The target is a DUF6883 domain-containing protein from Cytophagales.

Target sequence: MLFPFAEKAFIDDKKLVGYCLSETHITDKHKARVFKAALGITADNYLILKEAISTAVLIEDATFSGANAQGELYVVDFILTYKARQASIRSAWIIHFGESFPRLVSCYVNE

Starting minibinder sequence: DVEIRVKGDVSEEEVKRLRELFKKYEEELKKLGLEIIGAIIVKEGGKIIVAIVFRYKGKILIVAARDDPKKSEPVNMAEKIIEDVIKAYQ

This is the structural model for those sequences.
Amino acid sequence: MLFPFAEKAFIDDKKLVGYCLSETHITDKHKARVFKAALGITADNYLILKEAISTAVLIEDATFSGANAQGELYVVDFILTYKARQASIRSAWIIHFGESFPRLVSCYVNE
Amino acid sequence: DVEIRVKGDVSEEEVKRLRELFKKYEEELKKLGLEIIGAIIVKEGGKIIVAIVFRYKGKILIVAARDDPKKSEPVNMAEKIIEDVIKAYQ
Repeated sequence: MLFPFAEKAFIDDKKLVGYCLSETHITDKHKARVFKAALGITADNYLILKEAISTAVLIEDATFSGANAQGELYVVDFILTYKARQASIRSAWIIHFGESFPRLVSCYVNE
Repeated sequence: DVEIRVKGDVSEEEVKRLRELFKKYEEELKKLGLEIIGAIIVKEGGKIIVAIVFRYKGKILIVAARDDPKKSEPVNMAEKIIEDVIKAYQ
């Protein structure tokens, strides 16, 4: 099912860089290392990933993956090719209770 | 029609040329099981980013490139992407 209001999807640049592409984050550094190894994507060129995620959320079906105290959780998967490297990406989203648009929670390379 | 999203200093003529390019390759891509279903062009911050969205066997494939606006135009970057995809999927 496509997200309602997917055109209003929110991606916080600080979260994208800090949670997905930070090589120094104690719990998330593995994600960043995999992005770098698989696609050559780091904090320095993160806009490639941001634009890809923004596009995928408009086109791909979102799959419900549960709920928490803040809202309903969804995943959107897509394949990204950059500089002749290719990887499957999972983006995780929340629609907060009381809001209608999705907010990016995290993203990572799928195995 | 293919949805083309733009950000920054991207003209209507550049978008028209991209649509013409996508039509040029449509049949060749279909023979490989590929369909262009969207694209994004960003011309901001001294950079061009072009991403083309393909459907391949029920999945979404996004192929992106970045270049210097002084050296490249969106249509040329998009054609390189399409040509590389065709080579990869032959």

Every structure and outcome below comes from prediction, and nothing has been measured.

The first mutant, R5L, ranks far worse than the starting design, which remains the incumbent. R5, on the binder's first strand, rests against L58 in a target helix. Leucine might seem a natural partner for another leucine, but the mutant cannot be placed on the target with confidence. Arginine's reach or charge may be needed here, though there are no reliable new contacts to show which.

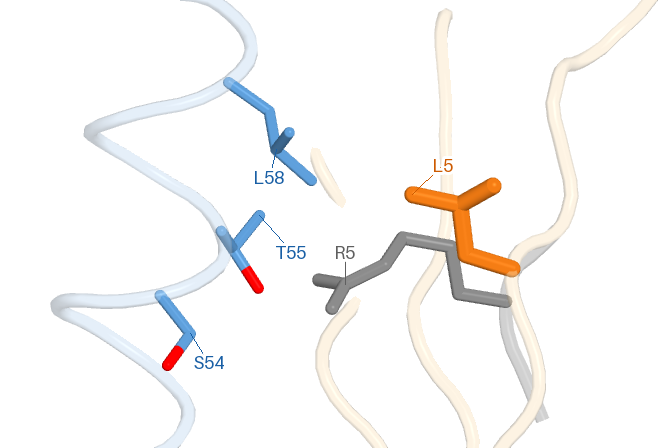
R5L beside target S54, T55 and L58, with the old side chain in gray, the new one in orange and the target's residues in blue. Only one of the repeated predictions is pictured each time, with dashes for its possible hydrogen bonds; the text goes by what most predictions agree on, which may be fewer bonds.

With I40L, on the second strand, the modelled interface improves, and this mutant becomes the incumbent. Isoleucine lies against target T55, whereas leucine meets E51, a turn earlier in the same helix. Elsewhere, binder R66 gains contact with target N45, binder I60 loses its backbone hydrogen bond to target I79, and binder I62 leaves target A52. Moving the side chain's branch point outward may let the sheet settle differently against the helix.

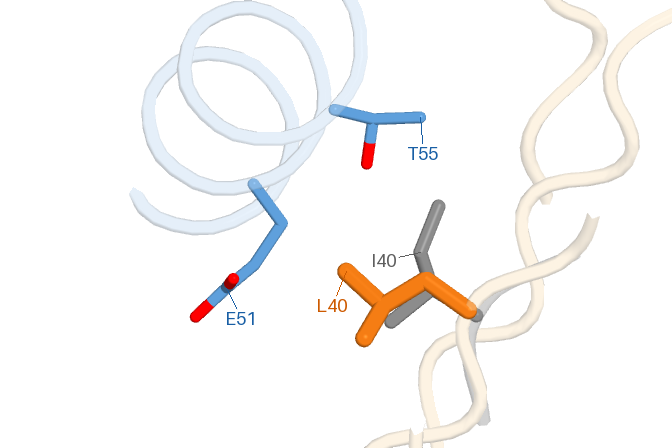
I40L with target residues E51 and T55.

R5L, tried now alongside L40, comes out far behind in the prediction and is dropped. In the incumbent, binder R5 both touches target L58 and forms a salt bridge with target E7. Leucine cannot supply that charge, and again the complex has no dependable arrangement. The same result in two backgrounds suggests that a shorter, purely hydrophobic side chain is a poor substitute.

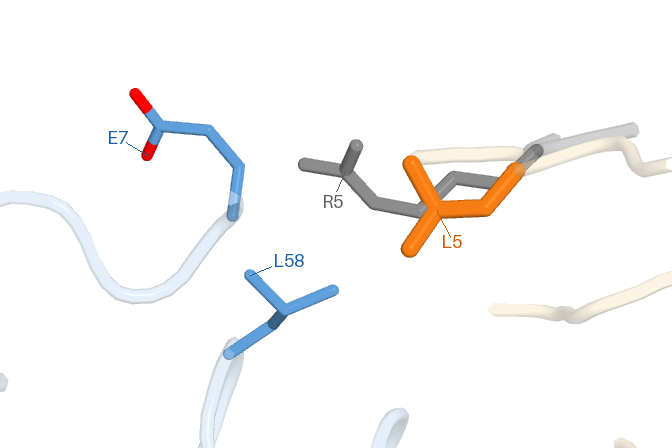
R5L with target residues E7 and L58.

L40M ranks about level with the incumbent, so leucine stays. The flexible methionine only grazes target E51 and T55, where leucine sits firmly against E51. Since loosening that contact costs so little, it probably does not account by itself for leucine's advantage over isoleucine.

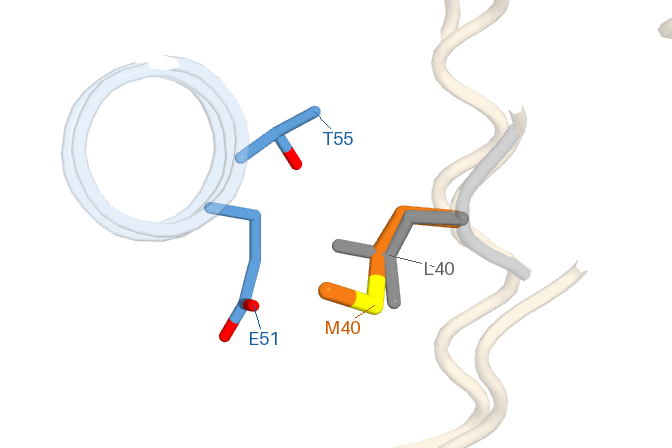
L40M near E51 and T55 of the target.

R66D, on the fourth strand, is predicted to boost binding greatly and is carried forward. Arginine lies against target N45 and I48. Aspartate keeps the I48 contact, settles against target Y82 and makes a hydrogen bond to it. Binder I49 also gains contact with target E51 and binder A64 with target I48, while binder I62 loses target F78. A short carboxylate is a good acceptor for a tyrosine hydroxyl, and that pairing plausibly secures this end of the strand.

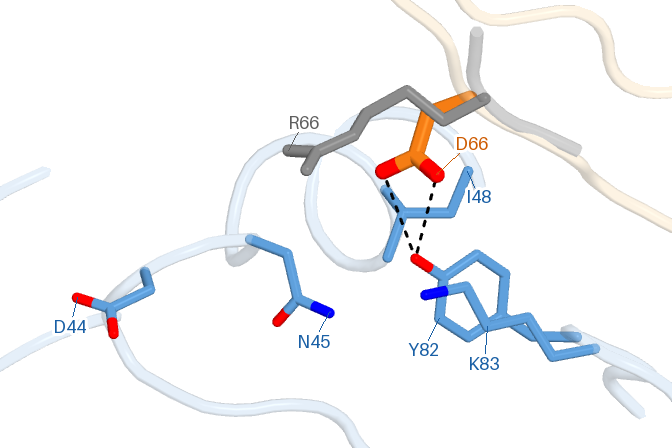
R66D among target residues D44, N45, I48, Y82 and K83.

The modelled interface deteriorates with I62V, and isoleucine is retained. This fourth-strand residue pairs through backbone hydrogen bonds with target I79 and T81, while its side chain meets target T55, A56 and L80. Valine preserves the pairing and the L80 contact but trades T55 and A56 for target A52 and F78. One carbon smaller, it probably fills the space between the target's helix and strand less well.

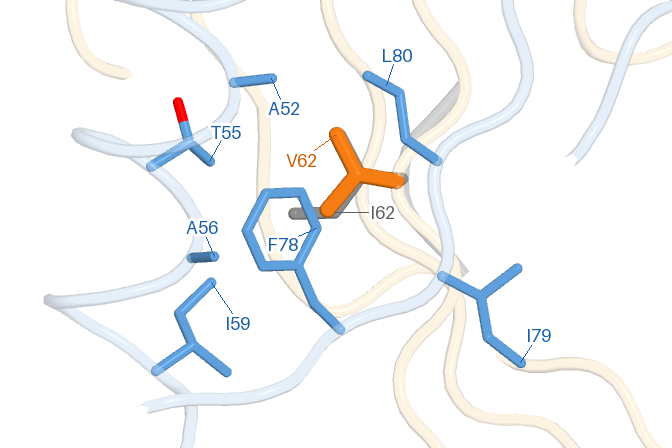
I62V surrounded by target A52, T55, A56, I59, F78, I79 and L80.

K47L, on the binder's third strand, leaves the ranking essentially unchanged and is not kept. The lysine only skims target D44, N45 and L47, whereas the new leucine makes a definite contact with the target's L47. The hydrophobic pairing is chemically reasonable, but it may be too peripheral to matter.

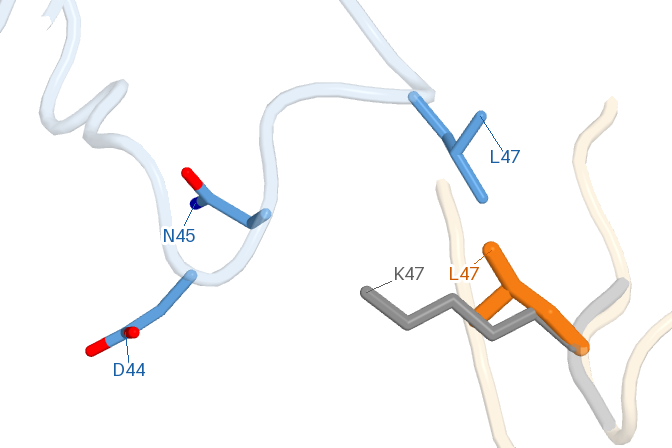
The binder's K47L next to the target's D44, N45 and L47.

V42L comes out neither ahead nor behind, so the incumbent stands. On the second strand, valine touches target E51. The longer leucine keeps that contact and reaches target L47 too, but binder I49 loses its own contact with E51. The gain and loss may cancel, or both may be minor.

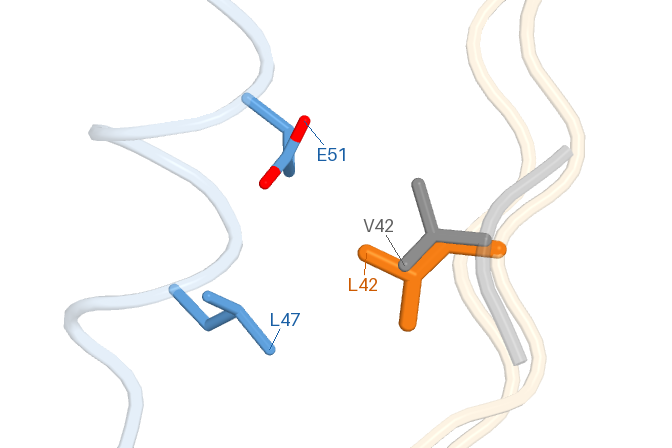
V42L with target residues L47 and E51.

V42K also ties with the incumbent, and valine remains. Lysine lies along target E51, as valine does, and adds a salt bridge to it, while binder I62 regains target F78. A surface ion pair often repays little more than the cost of taking its charges out of water, which could explain the draw. Target E51 also already has a charged partner in binder K7.

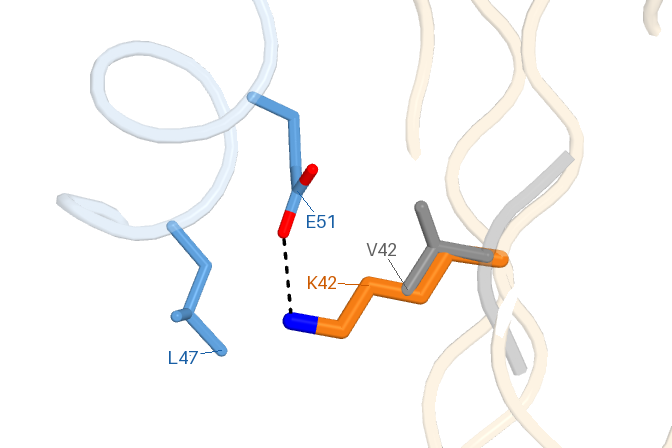
V42K alongside L47 and E51 of the target.

K7Y, on the first strand, ranks lower and is set aside. Binder K7 leans on target E51 and forms a salt bridge with it, whereas tyrosine finds no consistent contact with the target. Losing the lysine's interaction with nothing in return is the likely cost in this background.

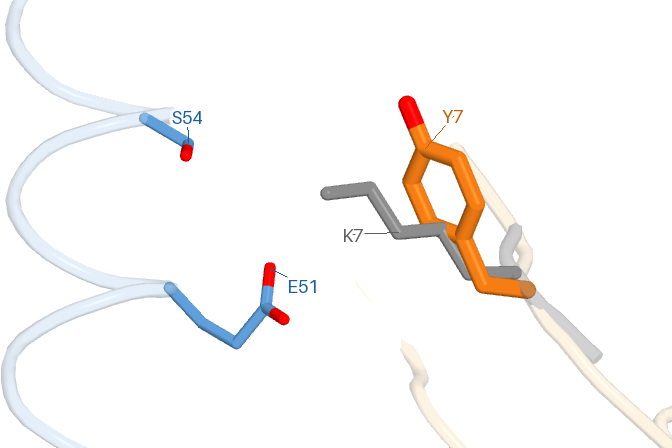
K7Y with target residues E51 and S54.

I60K comes out ahead in the prediction and joins L40 and D66 in the incumbent. On the fourth strand, isoleucine contacts target I59 and E60, where a helix gives way to a loop. Lysine keeps both contacts and adds a hydrogen bond to the backbone of I59, and binder I62 recovers target F78. Lysine seems suited to this spot because its hydrocarbon stem can preserve the packing while its amine reaches a carbonyl at the helix's end.

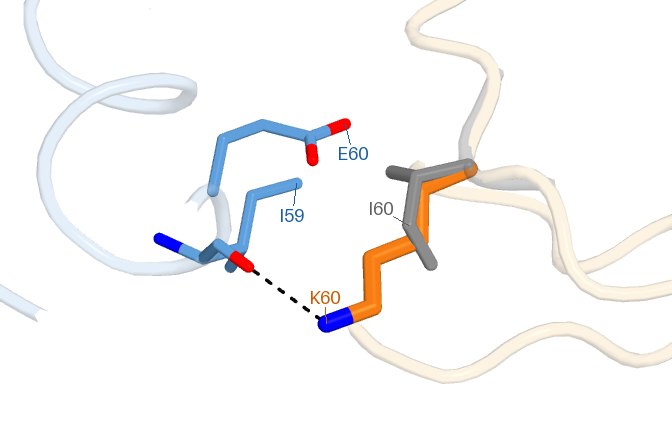
I60K beside target I59 and E60.

Against this incumbent, K7Q makes no appreciable difference to the ranking, and lysine is kept. The salt bridge from binder K7 to target E51 becomes a hydrogen bond from glutamine to the same residue. A positive charge at this position therefore appears dispensable in the current design.

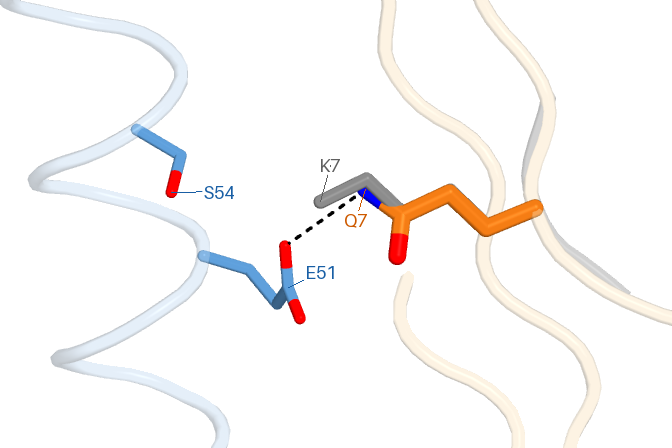
K7Q near E51 and S54 of the target.

D66F is predicted to diminish binding sharply, so aspartate stays. Binder D66 contacts target I48 and Y82 and is hydrogen-bonded to the tyrosine, but with phenylalanine the prediction no longer settles on a trustworthy complex. Those neighbours might seem to invite an aromatic ring, yet it cannot replace the hydrogen bond and may be too bulky. Arginine, which lacks that bond too, is perhaps tolerated because it is flexible and polar.

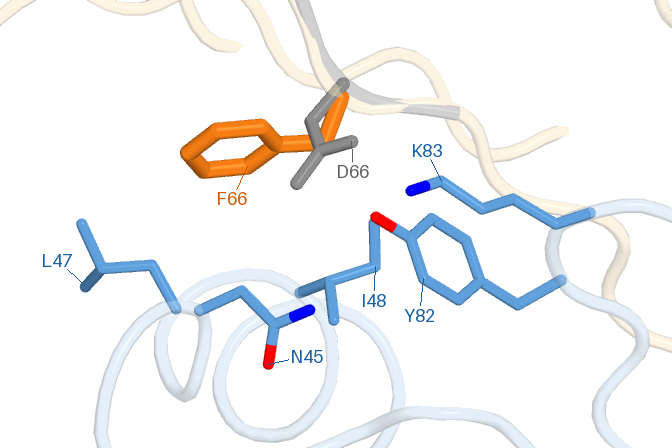
D66F among target residues N45, L47, I48, Y82 and K83.

K7Y, repeated with K60 in place, ranks about the same as the incumbent and is not adopted. As before, the salt bridge to target E51 disappears and tyrosine makes no lasting contact, so the local contacts do not explain the different outcome. Perhaps the added hold from binder K60 makes the design less dependent on K7. A mutation's effect in one background need not carry over to another.

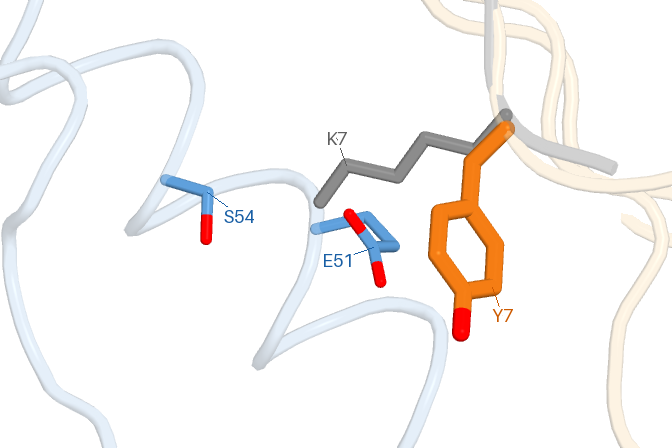
K7Y shown with target E51 and S54.

I62T ranks worse, leaving the incumbent in place. Isoleucine here nestles among target T55, A56, I59, F78 and L80. Threonine maintains the backbone hydrogen bonds to target I79 and T81, but its side chain retains only L80. Together with the valine mutant, this suggests that a strand-friendly, beta-branched residue is not enough, and that the site needs isoleucine's hydrophobic bulk as well.

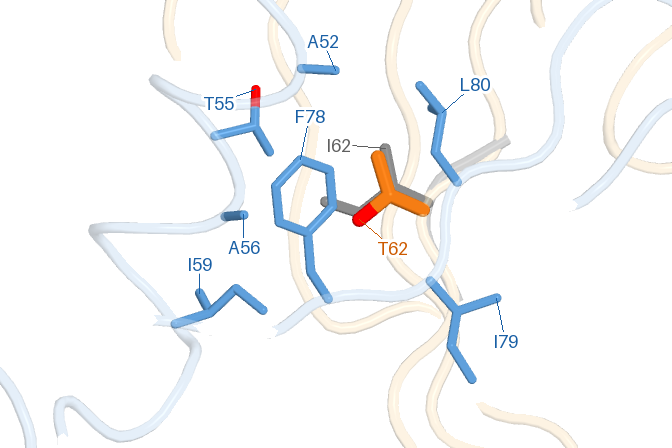
I62T amid target A52, T55, A56, I59, F78, I79 and L80.

The modelled interface holds steady with A65S, and alanine is retained. At this fourth-strand position, both alanine and serine merely brush target I48 and Y82. The added hydroxyl picks up no hydrogen bond to the target, consistent with a position that contributes little directly.

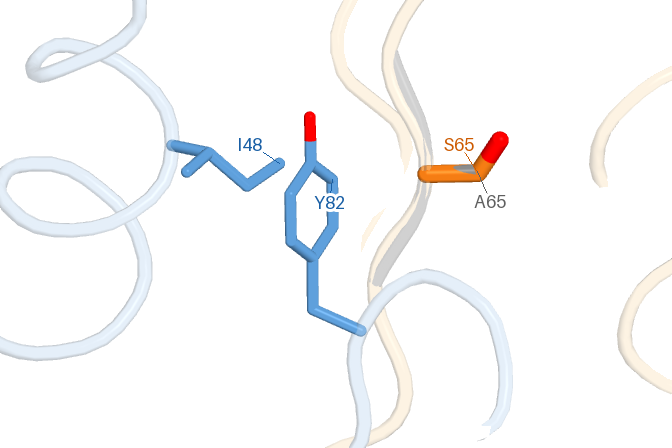
A65S with target residues I48 and Y82.

A51Q, on the third strand, ranks on a par with the incumbent and is not carried forward. Alanine scarcely reaches target T55. Glutamine lies against target E51 and forms hydrogen bonds to its backbone and to T55. Binder R5 also gains a hydrogen bond to T55, while binder I49 loses contact with E51. The new bonds may only offset the cost of immobilizing a polar side chain and stripping away its water, so a busier interface need not rank higher.

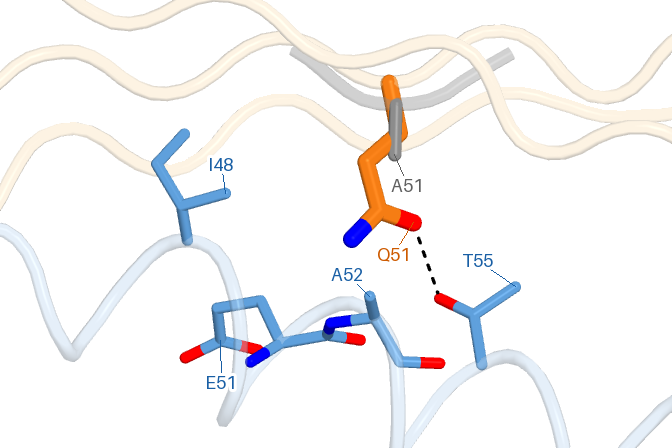
The binder's A51Q facing the target's I48, E51, A52 and T55.

The best design overall is I40L+I60K+R66D, which ranks far better than the start and has a confidently predicted interface.

Final sequence: DVEIRVKGDVSEEEVKRLRELFKKYEEELKKLGLEIIGALIVKEGGKIIVAIVFRYKGKKLIVAADDDPKKSEPVNMAEKIIEDVIKAYQ

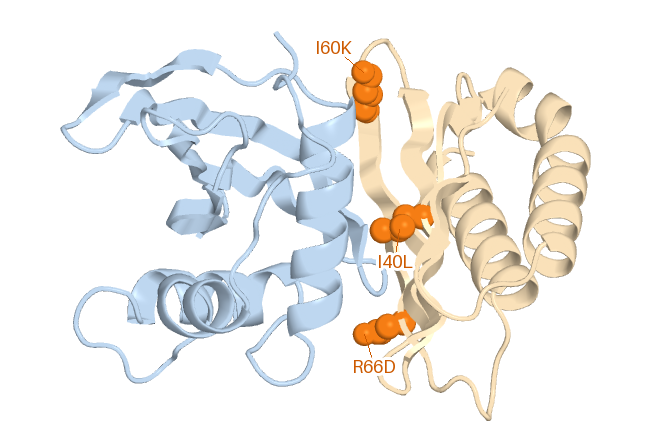
The whole final complex, with the target in pale blue, the binder in pale orange and the side chains of I40L+I60K+R66D as orange spheres.

The predictions favor a binder whose fourth strand pairs with the target's strand while the rest of its sheet covers the adjacent helix. Binder I62 and A64 supply the backbone hydrogen bonds along target I79 and T81, with binder L61 and V63 resting on those same residues. On this strand, position 62 does best with isoleucine filling the hydrophobic space between helix and strand. Position 66 favors aspartate, a short acceptor for target Y82, and position 60 favors lysine, a long donor that reaches the backbone of target I59. Across the sheet, the preferred residues are arginine at binder position 5, against target L58, and leucine at position 40, where methionine does about as well.

The changes to avoid are leucine at binder position 5, phenylalanine at 66, and a smaller or more polar side chain at 62. At binder position 7, lysine or glutamine can partner target E51, while tyrosine is tolerated only in the background containing K60. The substitutions tried at binder positions 42, 47, 51 and 65 bring no predicted gain, even those that add packing, a salt bridge or hydrogen bonds.